Mutating a minibinder against an EthD domain-containing protein

The target is an EthD domain-containing protein from Mycobacteriales: MSAAVLFAWSSPTSQETDAEFNQWYDTVHAPQVKEAIGTEVRLNRYLLSEPNADNAATVPRYLAVYEFSDTDVATAHAALMGAFKGRKFDMSPTIDSKAGSMQWYTPVQ

The starting minibinder is: SSEELRKKYEKEVLKYLEENKDKSEGIKELVELLKKMIETGNVKEFYDKLFEEVDNDPAVREFFDKFSEQLFFLLVGG

Co-folded model of the target and the binder:
């Protein structure tokens, strides 16, 4: 049962960097986020799929859903901040930070 | 919005670095790398340099300590 959920939107810099971006995300970035939190973390990743072609993105857009089973939002956010200050994140030149955002959620029930 | 907050933090961080660029070569380099990051969205060069200098350049350490929350936001897709 998750106590907190993080929605982390991200995109590669281009269609050409998509493969390298996903390899970095899955093999470097996501493990570093999970280690920073230190509790059970379930991750599912999704590609934005717009049914209206006129709304289609020109560059792939991804959503990572991190579910944290034994922590709250404030604690998880502080853990990520601590990992940042401790230099625990290796960033890729293939990520476009201008396209990214994060939202935090707690269960309604 | 997240985009509005990102632009606010970019402006604040850049203003501070510009105002303090004469304090060290590290600050001067960070100004140019931040401008590149703002234009391209590529975070790697700026943060690599930041963390390279933070233990060796007191002006960079002061900058990092003052803006650590904003810098975290800018890194993770704020």
């Amino acid at each position: 049962m998750s106590a907190a959920v993080l929605f982390a939107w991200s995109s590669p810099t281009s269609q050409e960097t998509d493969a390298e971006f996903n390899q970095w995300y899955d093999t470097v970035h996501a493990p570093q986020v999970k280690e920073a939190i230190g509790t059970e973390v379930r991750l599912n990743r999704y590609l934005l799929s717009e049914p209206n072609a006129d709304n289609a993105a020109t560059v792939p857009r991804y959503l990572a859903v991190y579910e944290f089973s034994d922590t709250d939002v404030a604690t998880a956010h502080a853990a990520l901040m601590g990992a940042f200050k401790g230099r625990k994140f290796d960033m890729s030149p293939t990520i476009d930070s201008k396209a990214g955002s994060m939202q935090w959620y707690t269960p309604v029930q | 919005s997240s985009e509005e907050l990102r632009k606010k933090y970019e402006k604040e961080v850049l203003k501070y670095l510009e105002e303090n660029k004469d304090k060290s070569e590290g600050i001067k380099e960070l100004v140019e790398l931040l401008k590149k990051m703002i234009e391209t969205g590529n975070v790697k060069e700026f943060y690599d340099k930041l963390f390279e200098e933070v233990d060796n350049d007191p002006a960079v350490r002061e900058f990092f300590d003052k803006f650590s929350e904003q810098l975290f936001f800018l890194l993770v897709g704020g």

Every structure here is computed, and every verdict on binding comes from a prediction of the interface, not a measurement.

Candidate 1. If we introduce F64T in the binder's fourth helix, should we expect an improvement? Result: Yes, improvement is expected. F64 rests against the target's F84 and K85, whereas the smaller threonine makes no lasting contact. Elsewhere, binder Y47 gains a hydrogen bond to the target's F89 backbone and takes over contact with target M91 from binder L75, while binder F72 replaces V76 against target M102. The gain may come from this resettling. This candidate becomes the parent sequence.

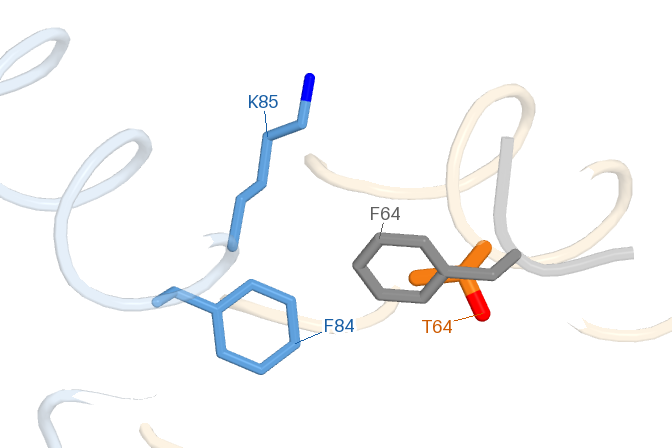
F64T near target F84 and K85, with the old side chain gray, the new one orange and target residues blue. Only one of the repeated predictions is pictured each time, with dashes for its possible hydrogen bonds; the description keeps to bonds found in a majority of the models.

Candidate 2. Does V76Q, in the binder's terminal loop, make it stick better? Result: No, predicted binding gets worse. Valine nestles among the target's F84, F89 and M91. Glutamine leaves them for target M102, and binder G77 loses its backbone hydrogen bond to target S101. A polar amide probably suits that greasy cluster poorly, so V76 stays.

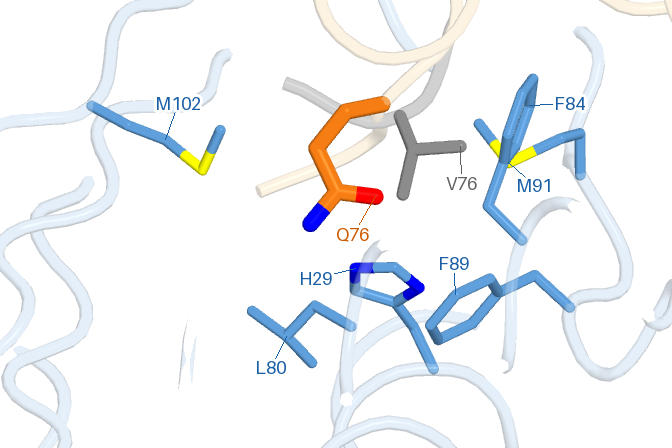
V76Q with target F84, F89, M91 and M102.

Candidate 3. Would G78L, at the binder's last residue, help or hurt? Result: Neither, really, in the prediction. Leucine keeps glycine's backbone hydrogen bond to target Y25, adds one to target Y66, and reaches the target's L6, V33, L80 and M102. However, binder F72 loses target M102, binder V76 loses target M91, and binder G77 trades its bond to target S101 for one to H29. Gains and losses may cancel, and the mutation is not kept.

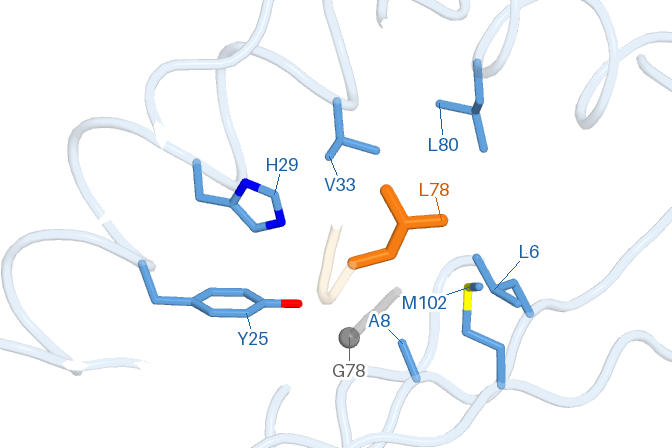
G78L with target L6, Y25, V33, L80 and M102.

Candidate 4. Does V76I leave binding unchanged? Result: Yes, predicted binding is essentially unchanged. Isoleucine meets the same target residues as valine: F84, F89 and M91. Taken with the glutamine result, this suggests that the position favors a nonpolar side chain but gains nothing from an extra carbon. The parent sequence keeps valine.

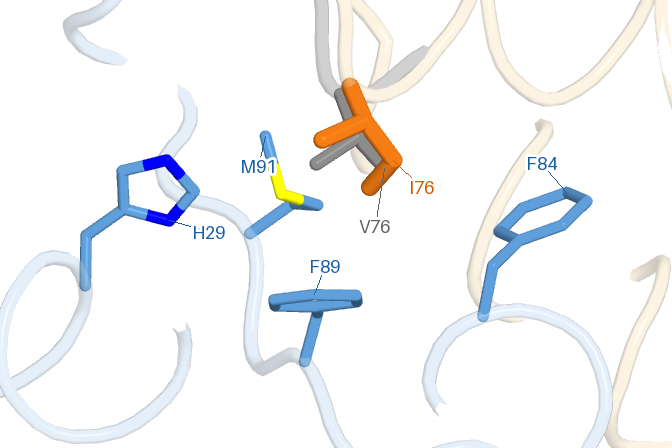
V76I with target F84, F89 and M91.

Candidate 5. If we combine N42M and K44N, in the loop before the binder's third helix and in that helix, should we expect an improvement? Result: No, expect a decline. N42 lies against target P93, but methionine only grazes it and target S97. Position 44 touches P93 either way. Binder G77 loses its bond to target S101, and new contacts elsewhere, including a salt bridge from binder D65 to target K85, evidently do not compensate. We cannot blame either mutation alone, and both are dropped.

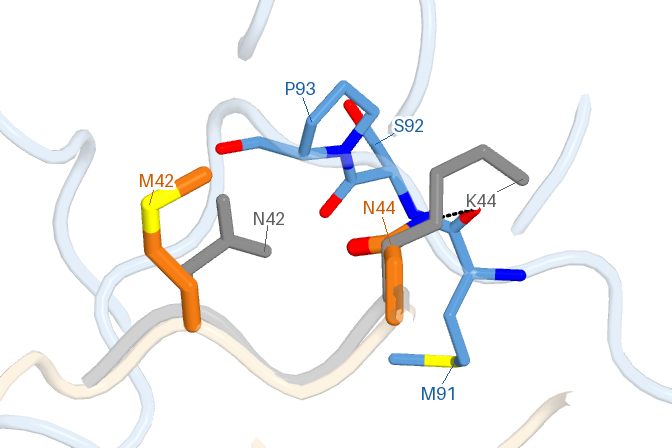
N42M and K44N with target M91, S92 and P93.

Candidate 6. Does F67Y, in the fourth helix, strengthen the binder's hold? Result: No, predicted binding stays roughly where it was. Neither ring makes sustained contact with the target, so the added hydroxyl presumably has nothing there to engage. F67 remains.

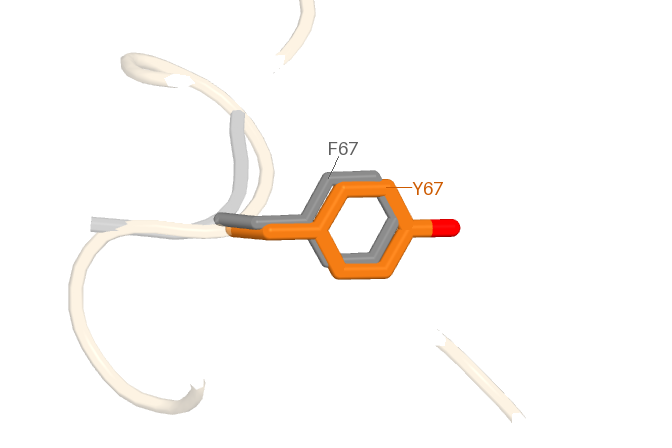
F67Y, with no target residue close enough to be drawn.

Candidate 7. Would F72L, further along that helix, help or hurt? Result: It is predicted to hurt badly. Phenylalanine spans the target's L80, M81, F84 and M102, and leucine reaches only the first three. Binder Y47 also loses its hydrogen bond to target F89 and its contact with M91, while binder V76 slips off target F84. The broad ring probably fills this hydrophobic patch in a way that also positions its neighbors. We keep F72.

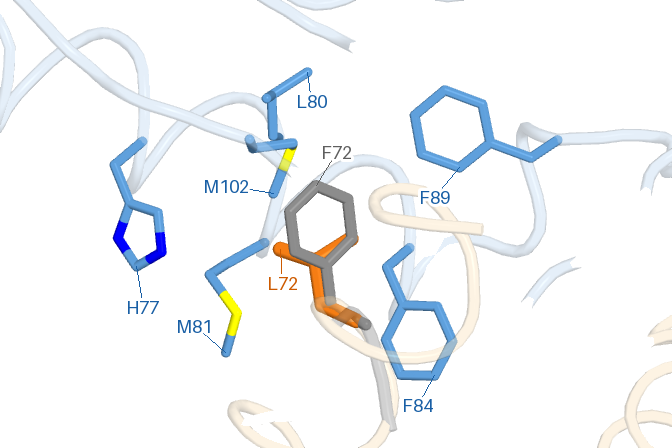
F72L with target L80, M81, F84 and M102.

Candidate 8. Does L75Q, at the end of the fourth helix, leave binding unchanged? Result: No, predicted binding falls sharply. Leucine sits against target F84, and glutamine touches both F84 and M91. Again, though, binder Y47 loses its F89 bond and M91 contact, and binder V76 leaves F84. Burying an amide among these nonpolar target residues is likely costly, so leucine stays.

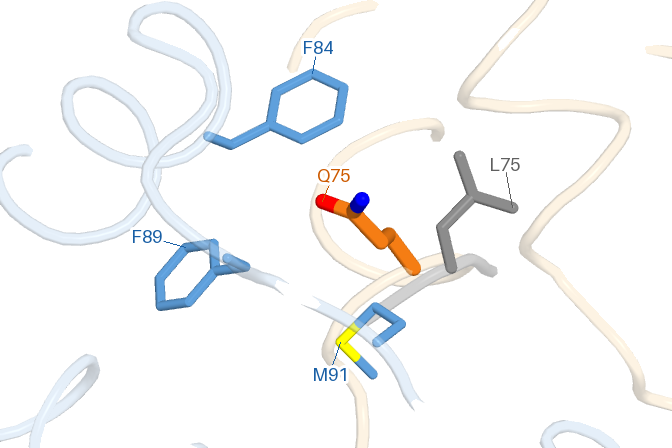
L75Q with target F84, F89 and M91.

Candidate 9. If we introduce G77A in the terminal loop, should we expect an improvement? Result: No, expect no meaningful change. Glycine's backbone hydrogen bond to target S101 gives way to a contact between alanine and target M102. This looks like an even trade, and it suggests that a side chain can be accommodated here. The parent sequence is unchanged.

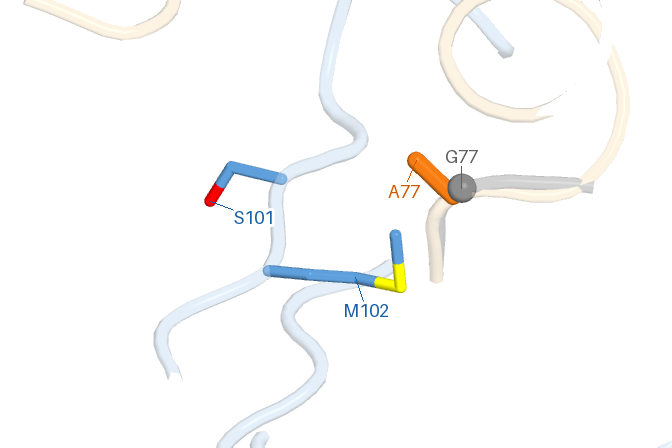
G77A with target S101 and M102.

Candidate 10. Do F51Y and F72M, in the third and fourth helices, make the binder stick better? Result: No, predicted binding weakens. Tyrosine keeps position 51's contacts with target R87 but exchanges packing against target F84 for a hydrogen bond to its backbone. Methionine at 72, like leucine earlier, retains target L80, M81 and F84 but misses M102. That fits a preference for the ring at 72, although this pair cannot separate the two effects. Neither is kept.

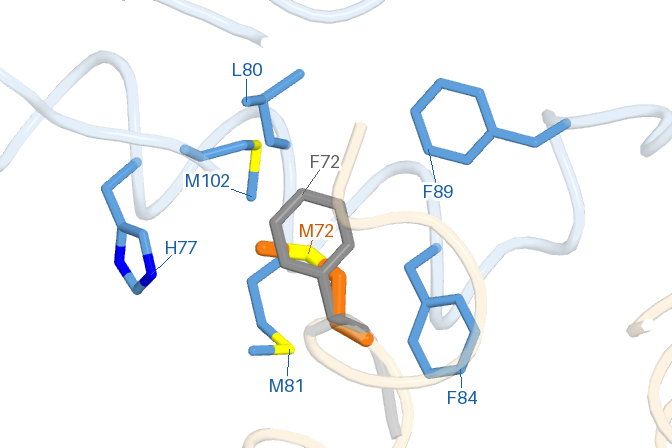
F72M with target L80, M81, F84 and M102.

Candidate 11. Would L75Y help or hurt the interaction? Result: It hurts, with a large predicted loss. Where leucine touches only target F84, tyrosine adds F89 and M91 and hydrogen-bonds to the F89 backbone. Binder Y47 loses that same bond and its M91 contact, and binder F51 loses its backbone bond to target R87. Tyrosine, like glutamine, seems to intrude on Y47's space, so the compact, nonpolar leucine stays.

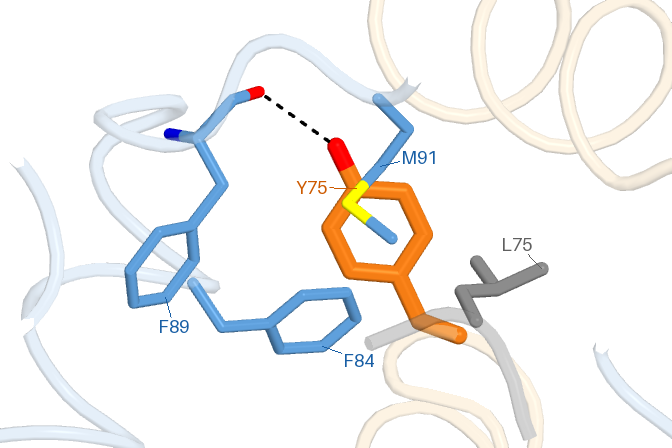
L75Y with target F84, F89 and M91.

Candidate 12. Does R6Q, in the binder's first helix, leave binding unchanged? Result: No, predicted binding goes down. Arginine lies along target K98. Glutamine keeps that contact and adds a hydrogen bond to the target's S97 backbone, while binder G77 loses its bond to target S101. That bond also vanishes in neutral candidates, so the contacts do not clearly explain the decline. R6 is retained.

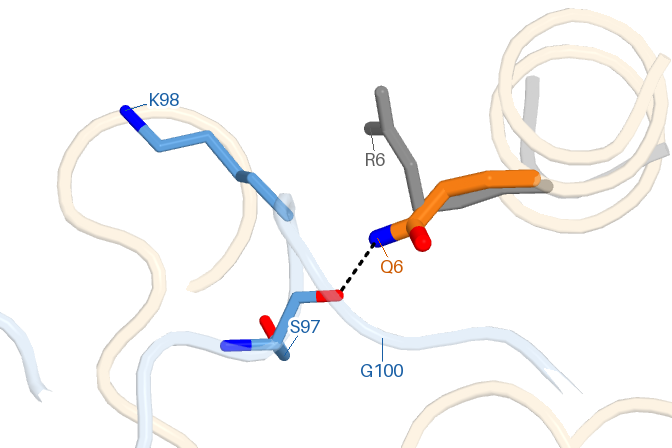
R6Q with target S97, K98 and G100.

Candidate 13. If we introduce E39H in the second helix, should we expect an improvement? Result: No, little change is expected. Both residues hydrogen-bond to target K98 through their own backbone, which probably explains why the side chain matters little. Binder G77 again loses its bond to target S101, at no apparent cost. We keep E39.

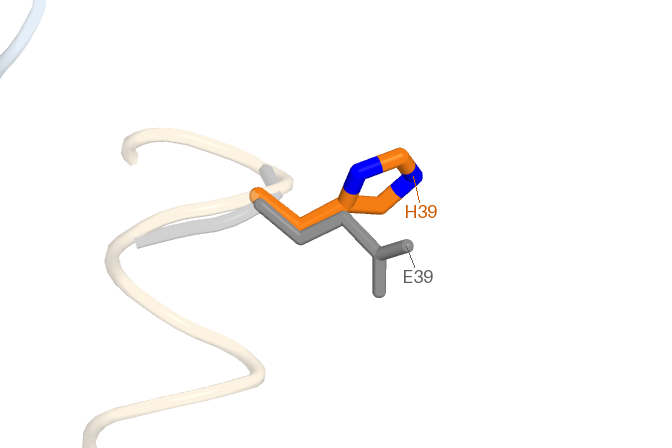
E39H, with no target residue close enough to be drawn.

Candidate 14. Does G77P make the binder stick better? Result: Yes, predicted binding improves. Unlike alanine, proline preserves glycine's backbone hydrogen bond to target S101, and its ring settles against the target's I95 and S97. Binder K44 also gains target S92, while binder V76 loses target F89. Proline may both add packing and hold the loop in a useful shape. This candidate becomes the parent sequence.

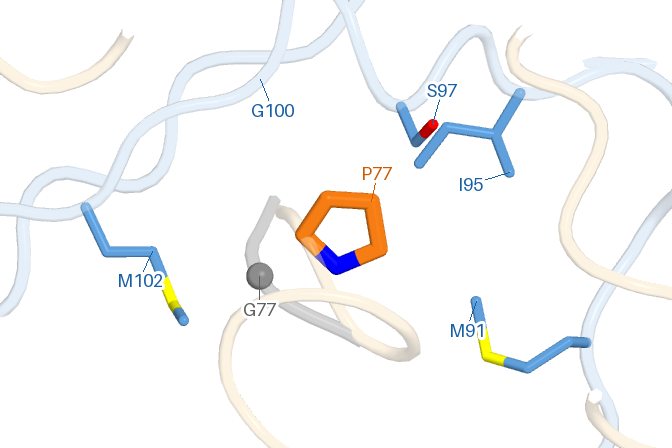
G77P with target I95 and S97.

Candidate 15. Would I38A and L74A, in the second and fourth helices, help or hurt? Result: They are predicted to hurt. I38 makes a backbone hydrogen bond to target K98, which alanine merely brushes. Position 74 is only marginally in touch with target S97, before and after. Trimming two large hydrophobic side chains may loosen the binder's own core, but their separate effects are unknown. Both mutations are discarded.

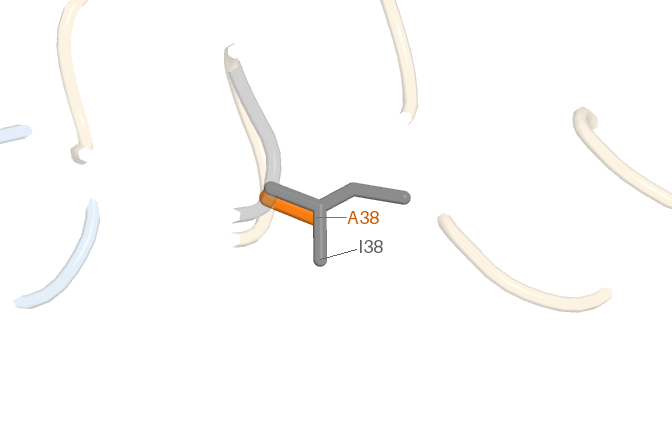
I38A, with no target residue close enough to be drawn.

Candidate 16. Do N42I and T64F together leave binding unchanged? Result: No, predicted binding goes up. Isoleucine keeps asparagine's contact with target P93 and extends to target T13. Where threonine had no lasting partner, the restored F64 again meets the target's F84 and K85, although binder V76 loses target M91. Added nonpolar packing could explain the gain, but removing F64 helped earlier, and neither mutation is isolated here. Both enter the parent sequence.

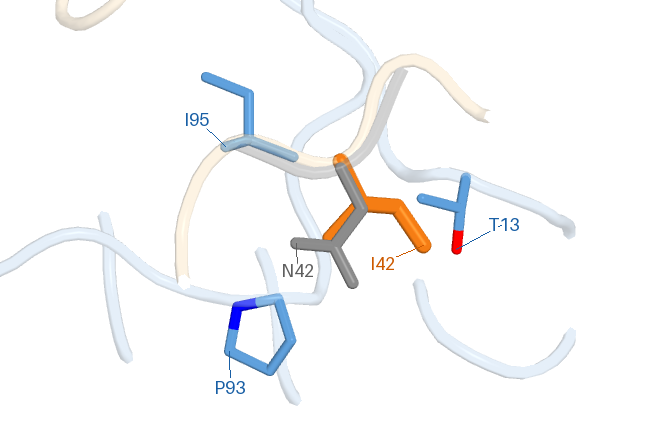
N42I with target T13, P93 and I95.

Candidate 17. If we introduce Y47F in the third helix, should we expect an improvement? Result: No, expect about the same binding. Phenylalanine gives up the hydrogen bond to the target's F89 backbone but still lies against F84, F89 and M91. The ring's packing therefore seems to matter more than the hydroxyl, and the lost bond alone is unlikely to explain the declines at positions 72 and 75. Y47 stays.

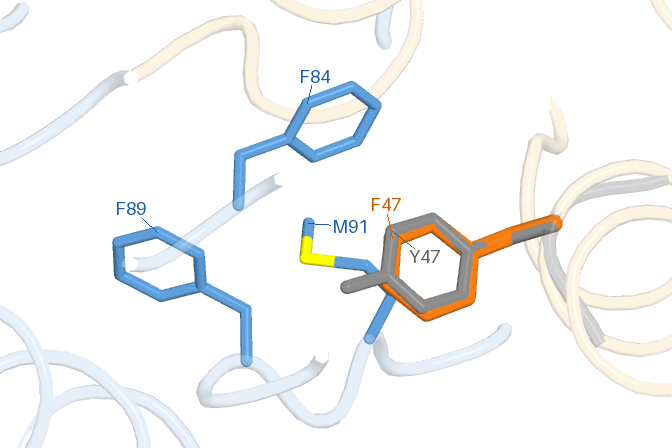
Y47F with target F84, F89 and M91.

The best design is candidate 16, which is predicted to bind far better than the start, with a confidently modelled interface. Because position 64 has returned to phenylalanine, it differs from the start only by N42I and G77P: SSEELRKKYEKEVLKYLEENKDKSEGIKELVELLKKMIETGIVKEFYDKLFEEVDNDPAVREFFDKFSEQLFFLLVPG

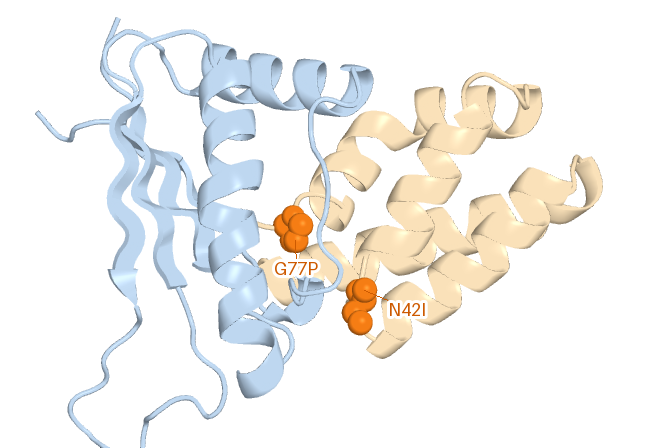
The final complex, with the target pale blue, the binder pale orange and the side chains that differ from the start as orange spheres.

What, then, does this target want? The predictions favor a nonpolar face built around its F84, which binder Y47, F51, F64, L71, F72, L75 and V76 all touch. They favor phenylalanine at 72, covering target L80 and M81, leucine at 75, valine or isoleucine at 76, and an aromatic ring at 47 against target F89 and M91.

At the edges, they favor proline at binder position 77 beside target I95 and S97, and retaining binder R6 against target K98. Isoleucine at 42 and phenylalanine at 64 are supported only as a pair. Binder positions 38, 39, 41, 77 and 78 contribute backbone hydrogen bonds, and binder D55 forms a salt bridge with target R87, though that is never tested.

The predictions argue against glutamine at binder positions 6, 75 or 76, tyrosine at 75, giving up the ring at 72, and trimming 38 and 74 together. Against this target, a side chain's extra contacts appear to be worth little when they displace its neighbors.